# Design review: an antibody Fv against a DUF4280 domain

## The starting design and how it sits

The starting design is an antibody Fv directed at a DUF4280 domain-containing protein from Negativicutes.

Target sequence: MSSVANGQGEKYVVDGATIQCSAGTSVGKLHLPYSHKATINGKKVLTIQDNQSLACIGCMGQCKNRDQLPPCVPSTNMQWQQGKATVCLGSTPALLSTAIIVCSHGGVIKVVADGQ

Starting design: VH: QVQLQQSDAELVKPGASVKISCKASGYTFIYDNIHWVKQKPEQGLEWIGYILPLNDIIKYNEKFKGKATLTADKSSSTAYMQLNSLTSEDSAVYFCKMGPEHYWGQGTTLTVSS VL: DIVMTQSQKFMSTSLGNRVSVTCKASQNVNELVAWFQQKPGQSPKTLIYSASLRHSGVPDRFTGSGSGTDFTLTINNVQSEDLAEYFCQQDYQLPDTFGGGTKLEIK

Predicted structure:
């Protein structure tokens, strides 16, 4: 089943998407504990503002950038970048599969599966 | 399209140094680790290290500390690996590789002539 | 260092068959395993990353499975162009390490 995408083949990101950090030891998941009143195949669509540590951005194992490899607690204070859709949920652009977000511990978090 | 274009093959004398380049295109260079990998026919593949150009975080395989130095030039979207004090054991094909999806460069053959 | 073991160095099969290439890690590596295809004189080509995610442009007949220590690359409906060597790699723990490779012949 093909993922819903924009005209450039970038996929819309939904609840349950898979993420990886450049310094992580596991894949992680995106979560959306509330609704922007938009779904694709019954899964909630995320926006570029869905950046809350653990509530939205799940842990990715341990952190290779920190001494003694502590558990990953994403420190994500910024909006998602690069994956900003022209489609908005309310006033906020939907999140696309090309998005990245930088963790203050020096890792870059990428979407590696859109969740659809 | 993501592309990693490496510099041409090198033939060098023992004791010399060489700097291999890896020019990236088709993505935002600073946001992905650039890894370096050594391949010898009978010894397989060995990971050398990576650099994240965003913040110059570098990790080395202990085996290659002192042998390899990784750098990145953000303005030219190019990663570099310098190999020092070359011996015949350094003769190999060297690859750069990017991201969690593992996009590979075409490889650079280094021959250290005795 | 984590040792990645590909116990079969050579495999032979016929066109249209299904083959499985295995890779065993010496300790848990979560899902952080990739599978590469390499033909003589060429750079590696990524087939699978994060254990099961197919790289862009890779045909559906290549699938990856496993987590922890046991990983499998399955090639369905083997084609003549699948004649190659296949490697696994872990990037869970530094230094990243590769399996020794499995050469696939097509009879």
């Amino acid at each position: 089943m093909s993922s819903v995408a924009n005209g450039q083949g970038e996929k819309y990101v939904v609840d349950g998407a898979t993420i990886q950090c450049s310094a992580g030891t596991s894949v992680g998941k995106l979560h959306l504990p509330y609704s922007h009143k938009a779904t694709i195949n019954g899964k909630k669509v995320l926006t570029i503002q869905d950046n809350q540590s653990l509530a939205c951005i799940g842990c990715m194992g341990q952190c290779k950038n920190r001494d003694q490899l502590p558990p990953c607690v994403p420190s994500t204070n910024m909006q998602w970048q690069q994956g900003k859709a022209t489609v908005c949920l309310g006033s906020t652009p939907a999140l696309l599969s090309t998005a990245i977000i930088v963790c203050s511990h020096g890792g870059v978090i990428k979407v590696v599966a859109d969740g659809q | 399209q993501v592309q990693l274009q490496q510099s041409d093959a090198e033939l060098v004398k023992p004791g010399a140094s060489v700097k291999i380049s890896c020019k990236a295109s088709g993505y935002t260079f600073i946001y992905d680790n650039i890894h370096w990998v050594k391949q010898k026919p009978e010894q397989g593949l060995e990971w050398i290290g990576y650099i994240l150009p965003l913040n110059d975080i570098i990790k080395y395989n202990e085996k290659f500390k002192g042998k390899a130095t990784l750098t990145a030039d953000k303005s030219s979207s190019t990663a570099y690996m310098q190999l020092n004090s070359l011996t015949s054991e350094d003769s190999a094909v060297y690859f750069c590789k990017m991201g969690p999806e593992h996009y590979w460069g075409q490889g650079t053959t280094l021959t250290v002539s005795s | 260092d984590i040792v990645m073991t590909q116990s079969q160095k050579f495999m032979s099969t016929s066109l249209g068959n299904r083959v499985s290439v295995t890779c065993k890690a010496s300790q848990n590596v979560n899902e952080l395993v990739a599978w590469f295809q390499q033909k003589p004189g060429q750079s590696p080509k990524t087939l699978i990353y994060s254990a099961s995610l197919r790289h862009s442009g890779v045909p559906d007949r290549f699938t990856g499975s496993g987590s922890g220590t046991d990983f499998t690359l399955t090639i369905n409906n083997v084609q003549s162009e699948d004649l190659a060597e296949y490697f696994c790699q872990q990037d869970y723990q530094l230094p990243d390490t590769f399996g020794g490779g499995t050469k696939l012949e097509i009879k």

All structures and outcomes here are computed predictions, and none has been tested at the bench. Numbering is sequential along each chain. Binder residues carry HC or LC, for heavy or light chain, and unprefixed residues belong to the target.

HC D32 and HC E101 form salt bridges with target K110, while HC P100 rests against Q20 and K110. HC Y31, HC L52 and HC L54 cover a hydrophobic patch made of I100, V102 and V108. The light chain meets the loop carrying T25 and S26, and also reaches Q20, K64 and V112. Each candidate is built on and compared with the reference, the best design so far.

## Contacts around Q20 and G106

With LC S50Q, the predicted hold on the target loosens sharply. Both the CDR-L2 serine and the glutamine hydrogen-bond to Q20, but the swap costs the bond from LC N30 to the T25 backbone and the packing of LC L53 against V112. The longer side chain may displace its neighbours, and a new contact between LC L94 and K64 does not compensate.

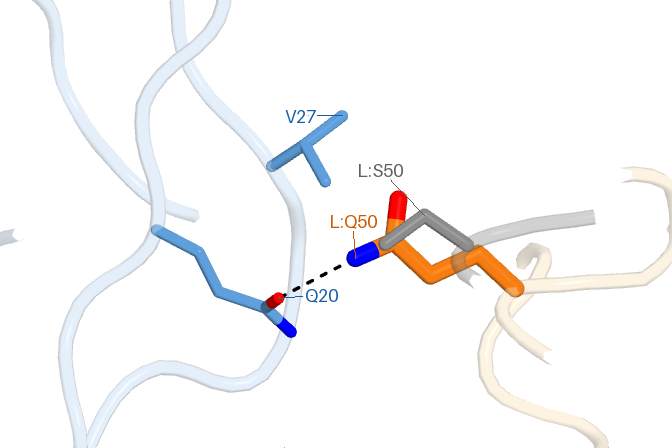
LC S50Q beside target Q20 and V27, with the old side chain gray, the new one orange and target residues blue. Only one of the repeated predictions is pictured each time, with dashes for its possible hydrogen bonds; the text follows the consensus of the predictions, so the two can differ.

The HC N55Y variant shows much poorer predicted binding. The CDR-H2 asparagine hydrogen-bonds to the G106 backbone, whereas the tyrosine variant cannot be placed reliably. A large ring may not fit so close to the target's main chain.

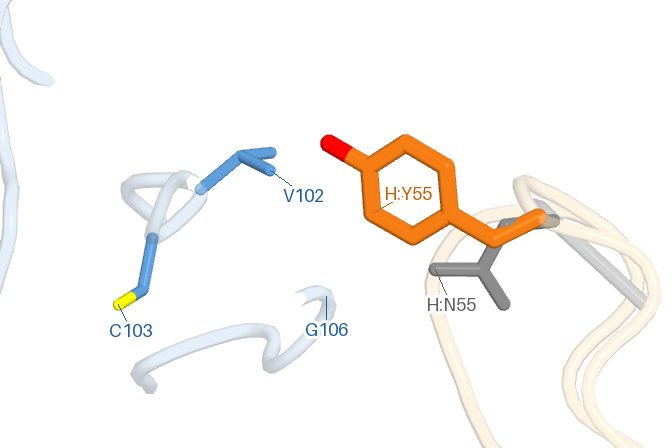
HC N55Y, laid onto the earlier design's pose, near target V102, C103 and G106.

For HC N33F + HC P100T, the prediction is binding far weaker than the reference's. HC N33 in CDR-H1 bonds to the S22 backbone, and HC P100 in CDR-H3 lies against Q20 and K110. The candidate's binding geometry is uncertain, and neither swap can be blamed alone.

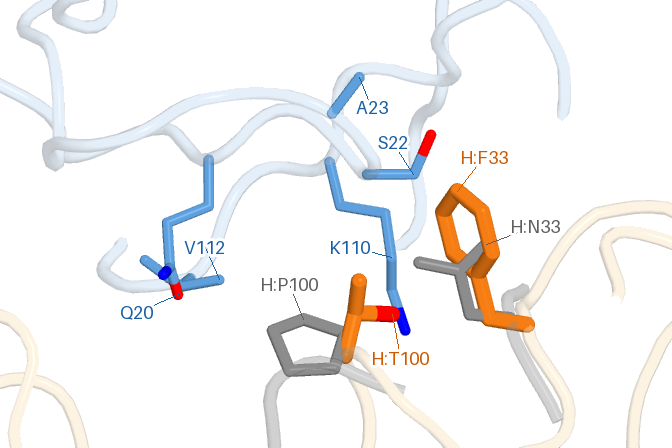
HC N33F + HC P100T, laid onto the earlier design's pose, near target Q20, S22 and K110.

With HC I57L, the modelled hold becomes much looser. The CDR-H2 isoleucine sits against N65 and G106, and leucine yields no dependable arrangement. Since the two are equal in size, the position of the branch may matter.

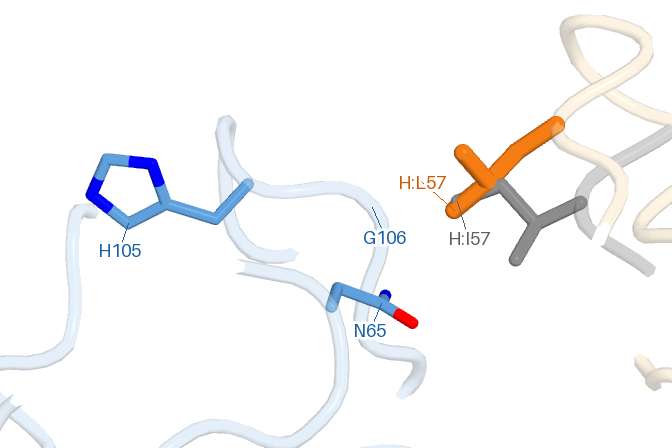
HC I57L beside target N65, H105 and G106.

## The light chain at T25 and V112

The LC L32P variant shows far poorer computed binding. Leucine in CDR-L1 covers T25 and S26, while the proline variant has no well-defined placement. Proline offers less reach and restricts the backbone, either of which could disturb this loop.

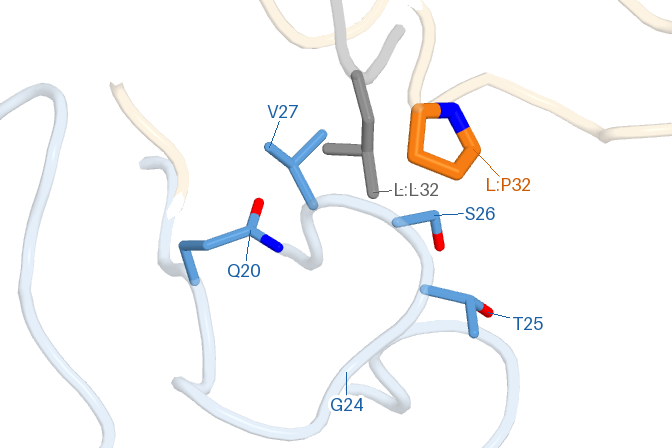
LC L32P beside target Q20 and the G24 to V27 loop.

LC Y92W is predicted to weaken binding greatly relative to the reference. The CDR-L3 tyrosine leans on T25 and bonds to K64 through its own backbone. The tryptophan's contacts cannot be trusted, so crowding by the larger ring is only a possibility.

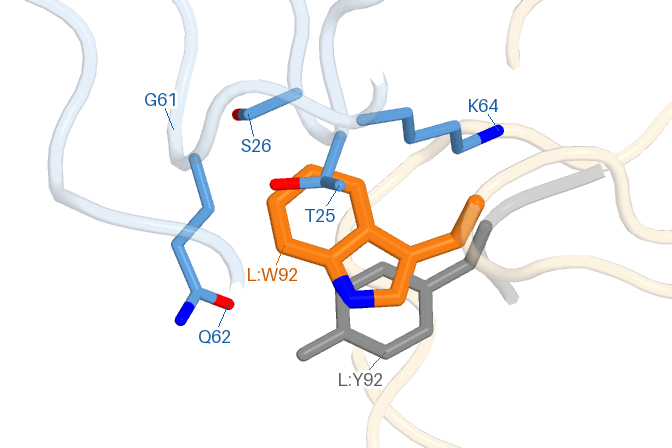
LC Y92W, laid onto the earlier design's pose, near target T25, Q62 and K64.

With LC L53Y, the expected hold slackens severely. This CDR-L2 leucine makes a nonpolar contact with V112. Tyrosine leaves the complex poorly defined, perhaps because a long, rigid ring fits badly there.

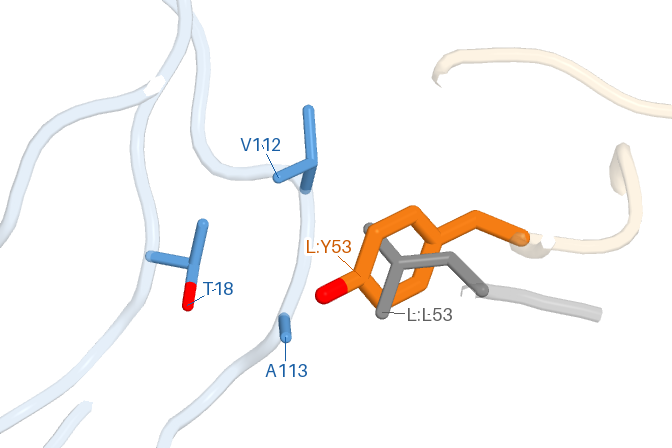
LC L53Y beside target T18, V112 and A113.

The LC Y49E variant shows much worse predicted binding. The framework tyrosine hydrogen-bonds to the V112 backbone, and no credible pose emerges with glutamate. Trading a ring for a charge next to a valine is plausibly unfavorable.

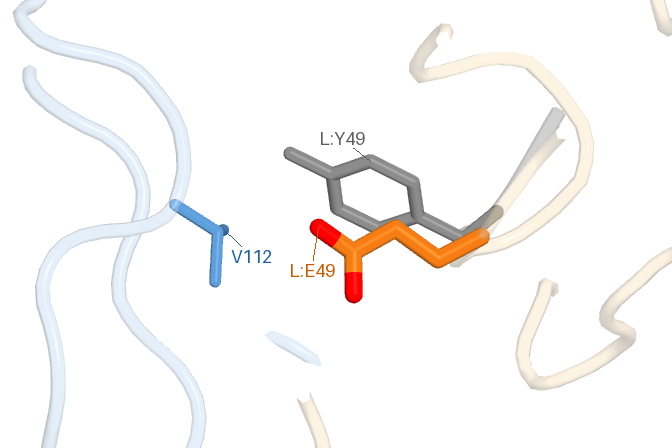
LC Y49E beside target V112.

For HC N55S + LC Y49F, predicted binding improves, and this candidate replaces the starting design as the reference. Both original hydrogen bonds to the target backbone disappear: HC S55 only grazes G106, while LC F49 settles against A5 and V112. Elsewhere, HC E101 gains packing with K110, LC E31 does so with S26, and the LC S52 backbone bonds to S2. Phenylalanine seems suited to its nonpolar neighbours, but the credit belongs to the pair.

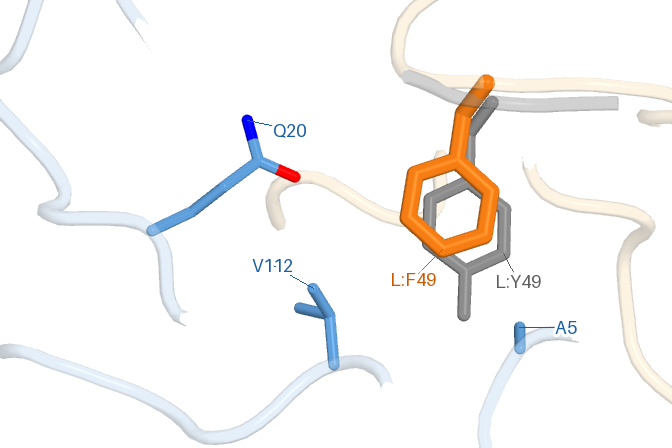
LC Y49F beside target A5, Q20 and V112.

With LC Y92H, the predicted hold tightens, and the swap is carried forward in a new reference. In the preceding design, tyrosine only rests on T25. Histidine keeps that contact, adds a hydrogen bond to the T25 backbone and recovers the bond from its own backbone to K64. A compact polar ring appears able to pack and bond at once. Packing also grows at Q82, V112 and S26, while light chain contacts with S2 and S3 drop away.

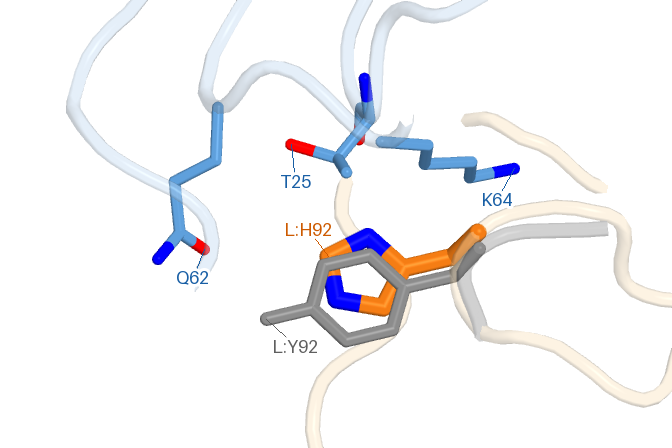
LC Y92H beside target T25, Q62 and K64.

The LC L32N variant shows far poorer modelled binding and no reliable placement. Asparagine is close to leucine in shape but polar, which suggests that the contact with T25 and S26 depends on a nonpolar surface.

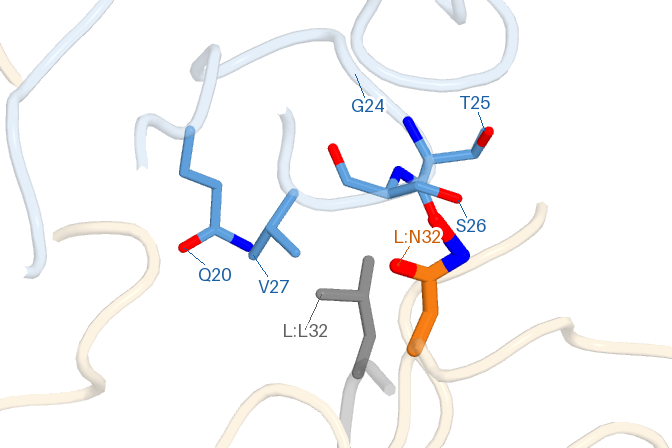
LC L32N beside target Q20, T25 and S26.

## Glancing contacts at G106, V4 and S22

For HC S55A, the computed result is binding much weaker than the reference's. Serine only brushes G106, and alanine has no consistent partner. HC Y31 loses its hydrogen bond to Q81, HC K59 its bond to the K64 backbone, and HC T28 its packing against Q82. The local contact hardly explains so large an effect, though the hydroxyl may help shape CDR-H2.

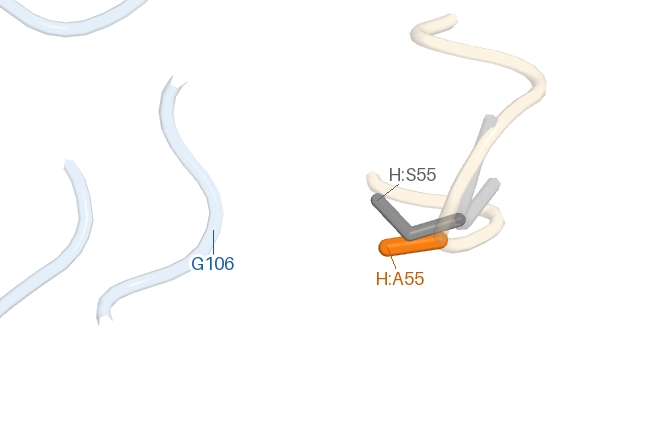
HC S55A beside target G106.

With LC H55F, the predicted hold is essentially unchanged, and the reference stays. This CDR-L2 histidine skims V4, and phenylalanine makes no lasting contact, as befits a peripheral position. HC T28 again loses its packing against Q82, so that contact alone probably counts for little.

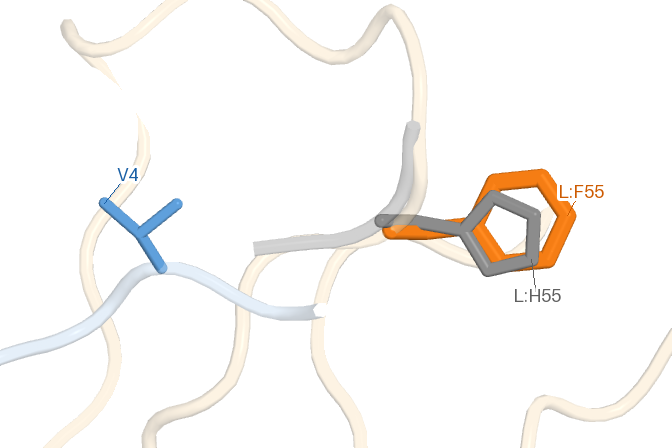
LC H55F beside target V4.

The HC Y50M + LC S50H variant shows much poorer expected binding, with an uncertain pose. In the reference, HC Y50 in CDR-H2 scarcely reaches S22, and LC S50 bonds to Q20. Crowding at the light chain position would agree with LC S50Q, but the heavy chain swap could also be responsible.

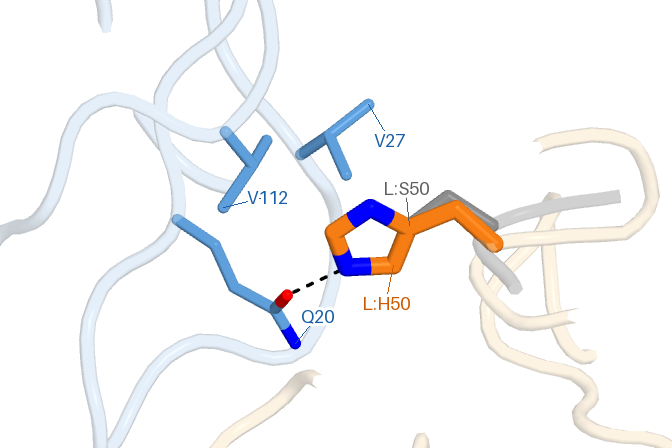
LC S50H beside target Q20, V27 and V112.

## The T25 loop and the K110 strand

LC L32A leaves predicted binding far below that of the reference. Where leucine covers T25 and S26, alanine hardly reaches T25, and the binder shifts on the target. HC L52 picks up S22 and LC H92 bonds to Q62, but HC T28 lets go of Q82 and HC Y31 loses its bond to Q81. Leucine's bulk seems to help set the orientation of the whole Fv.

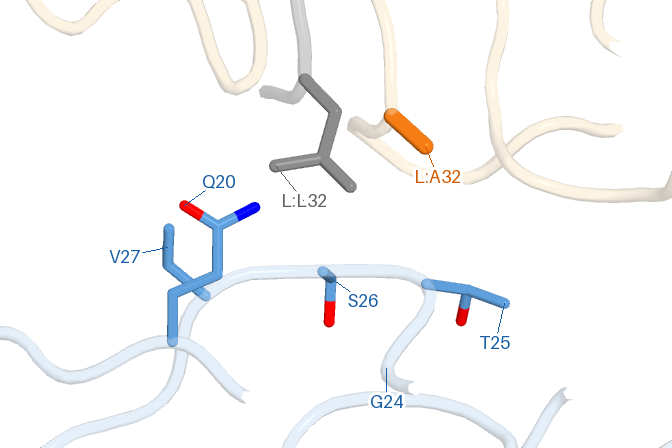
LC L32A beside target G24, T25, S26 and V27.

With HC D32W, the computed hold loosens greatly. In CDR-H1, tryptophan spreads across Q20, C21, S22 and K110, whereas aspartate meets only K110. The aspartate's salt bridge is gone, however, and broader packing apparently cannot replace that charge pairing.

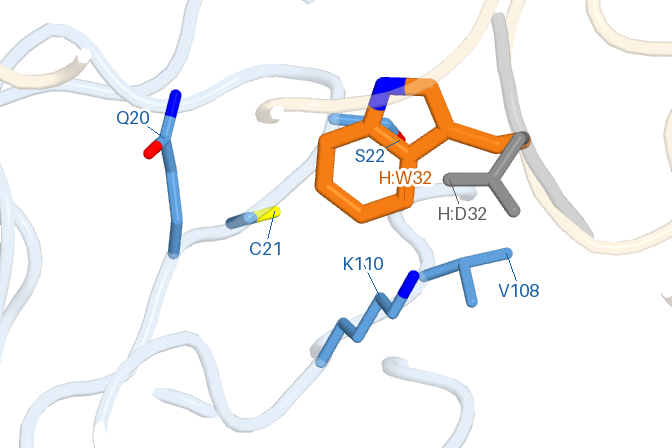
HC D32W beside target Q20, C21, S22 and K110.

The LC F49Y + LC H92Y variant shows far poorer predicted binding. It restores both starting tyrosines, leaving only HC N55S. LC Y49 touches V112 but lacks the contact that phenylalanine makes with V4 in this reference. LC Y92 keeps the T25 packing and the K64 bond but loses the bond to the T25 backbone. This supports the two retained light chain swaps jointly, without separating their shares.

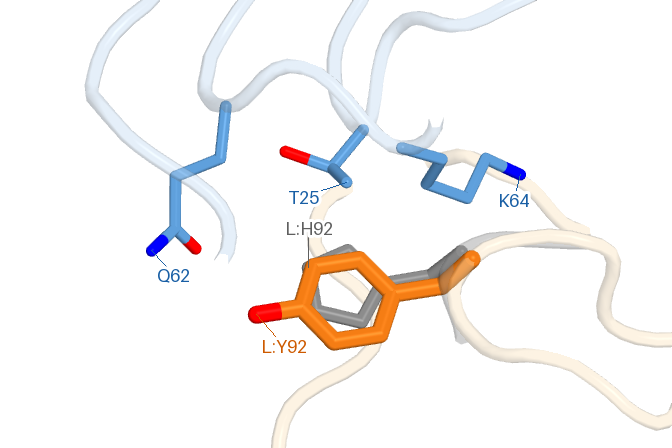
LC H92Y beside target T25, Q62 and K64.

For HC P100K + LC N30Y, modelled binding is greatly weakened relative to the reference. The proline lies against Q20, K110 and V112, while the CDR-L1 asparagine bonds to the T25 backbone and touches S26. Neither replacement can be positioned with confidence. Repulsion from K110 and the loss of the asparagine's bond are both plausible causes.

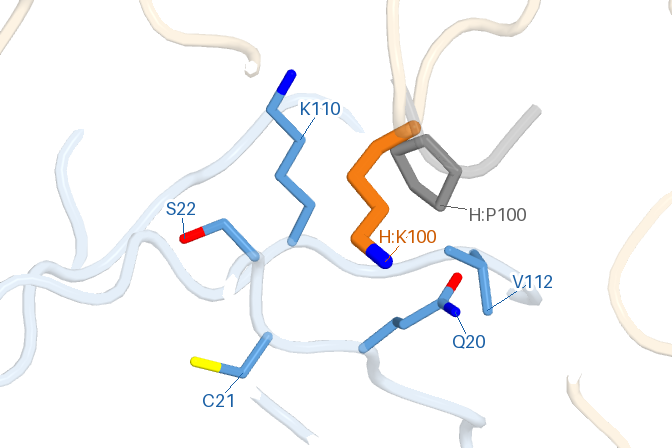
HC P100K beside target Q20, K110 and V112.

## The whole interface

The best design is HC N55S + LC Y49F + LC Y92H. It is predicted to bind far better than the starting design, and its interface is modelled with confidence.

Final design: VH: QVQLQQSDAELVKPGASVKISCKASGYTFIYDNIHWVKQKPEQGLEWIGYILPLSDIIKYNEKFKGKATLTADKSSSTAYMQLNSLTSEDSAVYFCKMGPEHYWGQGTTLTVSS VL: DIVMTQSQKFMSTSLGNRVSVTCKASQNVNELVAWFQQKPGQSPKTLIFSASLRHSGVPDRFTGSGSGTDFTLTINNVQSEDLAEYFCQQDHQLPDTFGGGTKLEIK

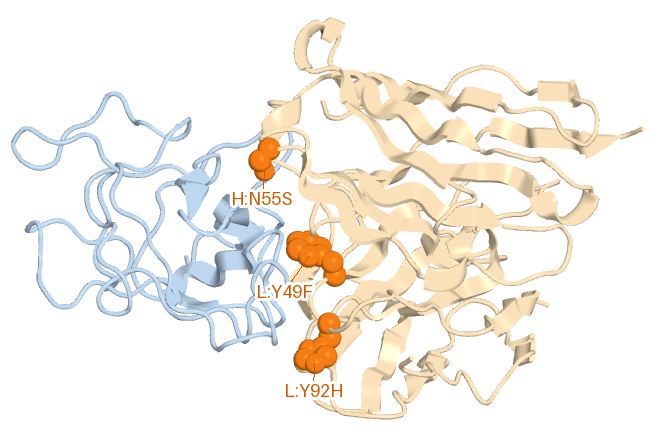
The final complex, with the target pale blue, the binder pale orange and side chains that differ from the start as orange spheres.

On the heavy chain, the predictions favor keeping acidic HC D32 and HC E101 around K110, with compact HC P100 alongside. Near G106 they favor isoleucine at HC 57 and a small polar side chain at HC 55. HC Y31, HC L52 and HC L54 still cover the hydrophobic patch, although no swap tests them.

On the light chain, they favor leucine at LC 32 against T25 and S26, histidine at LC 92 bonding to the T25 backbone, and a small hydrogen-bonding residue at LC 50 facing Q20. Phenylalanine at LC 49 appears to suit V4 and V112, though its support comes only from paired swaps. The predictions argue against added bulk at LC 50, LC 53, LC 92 or HC 55, a shorter or polar side chain at LC 32, an acid at LC 49, and giving up a K110 salt bridge for extra packing.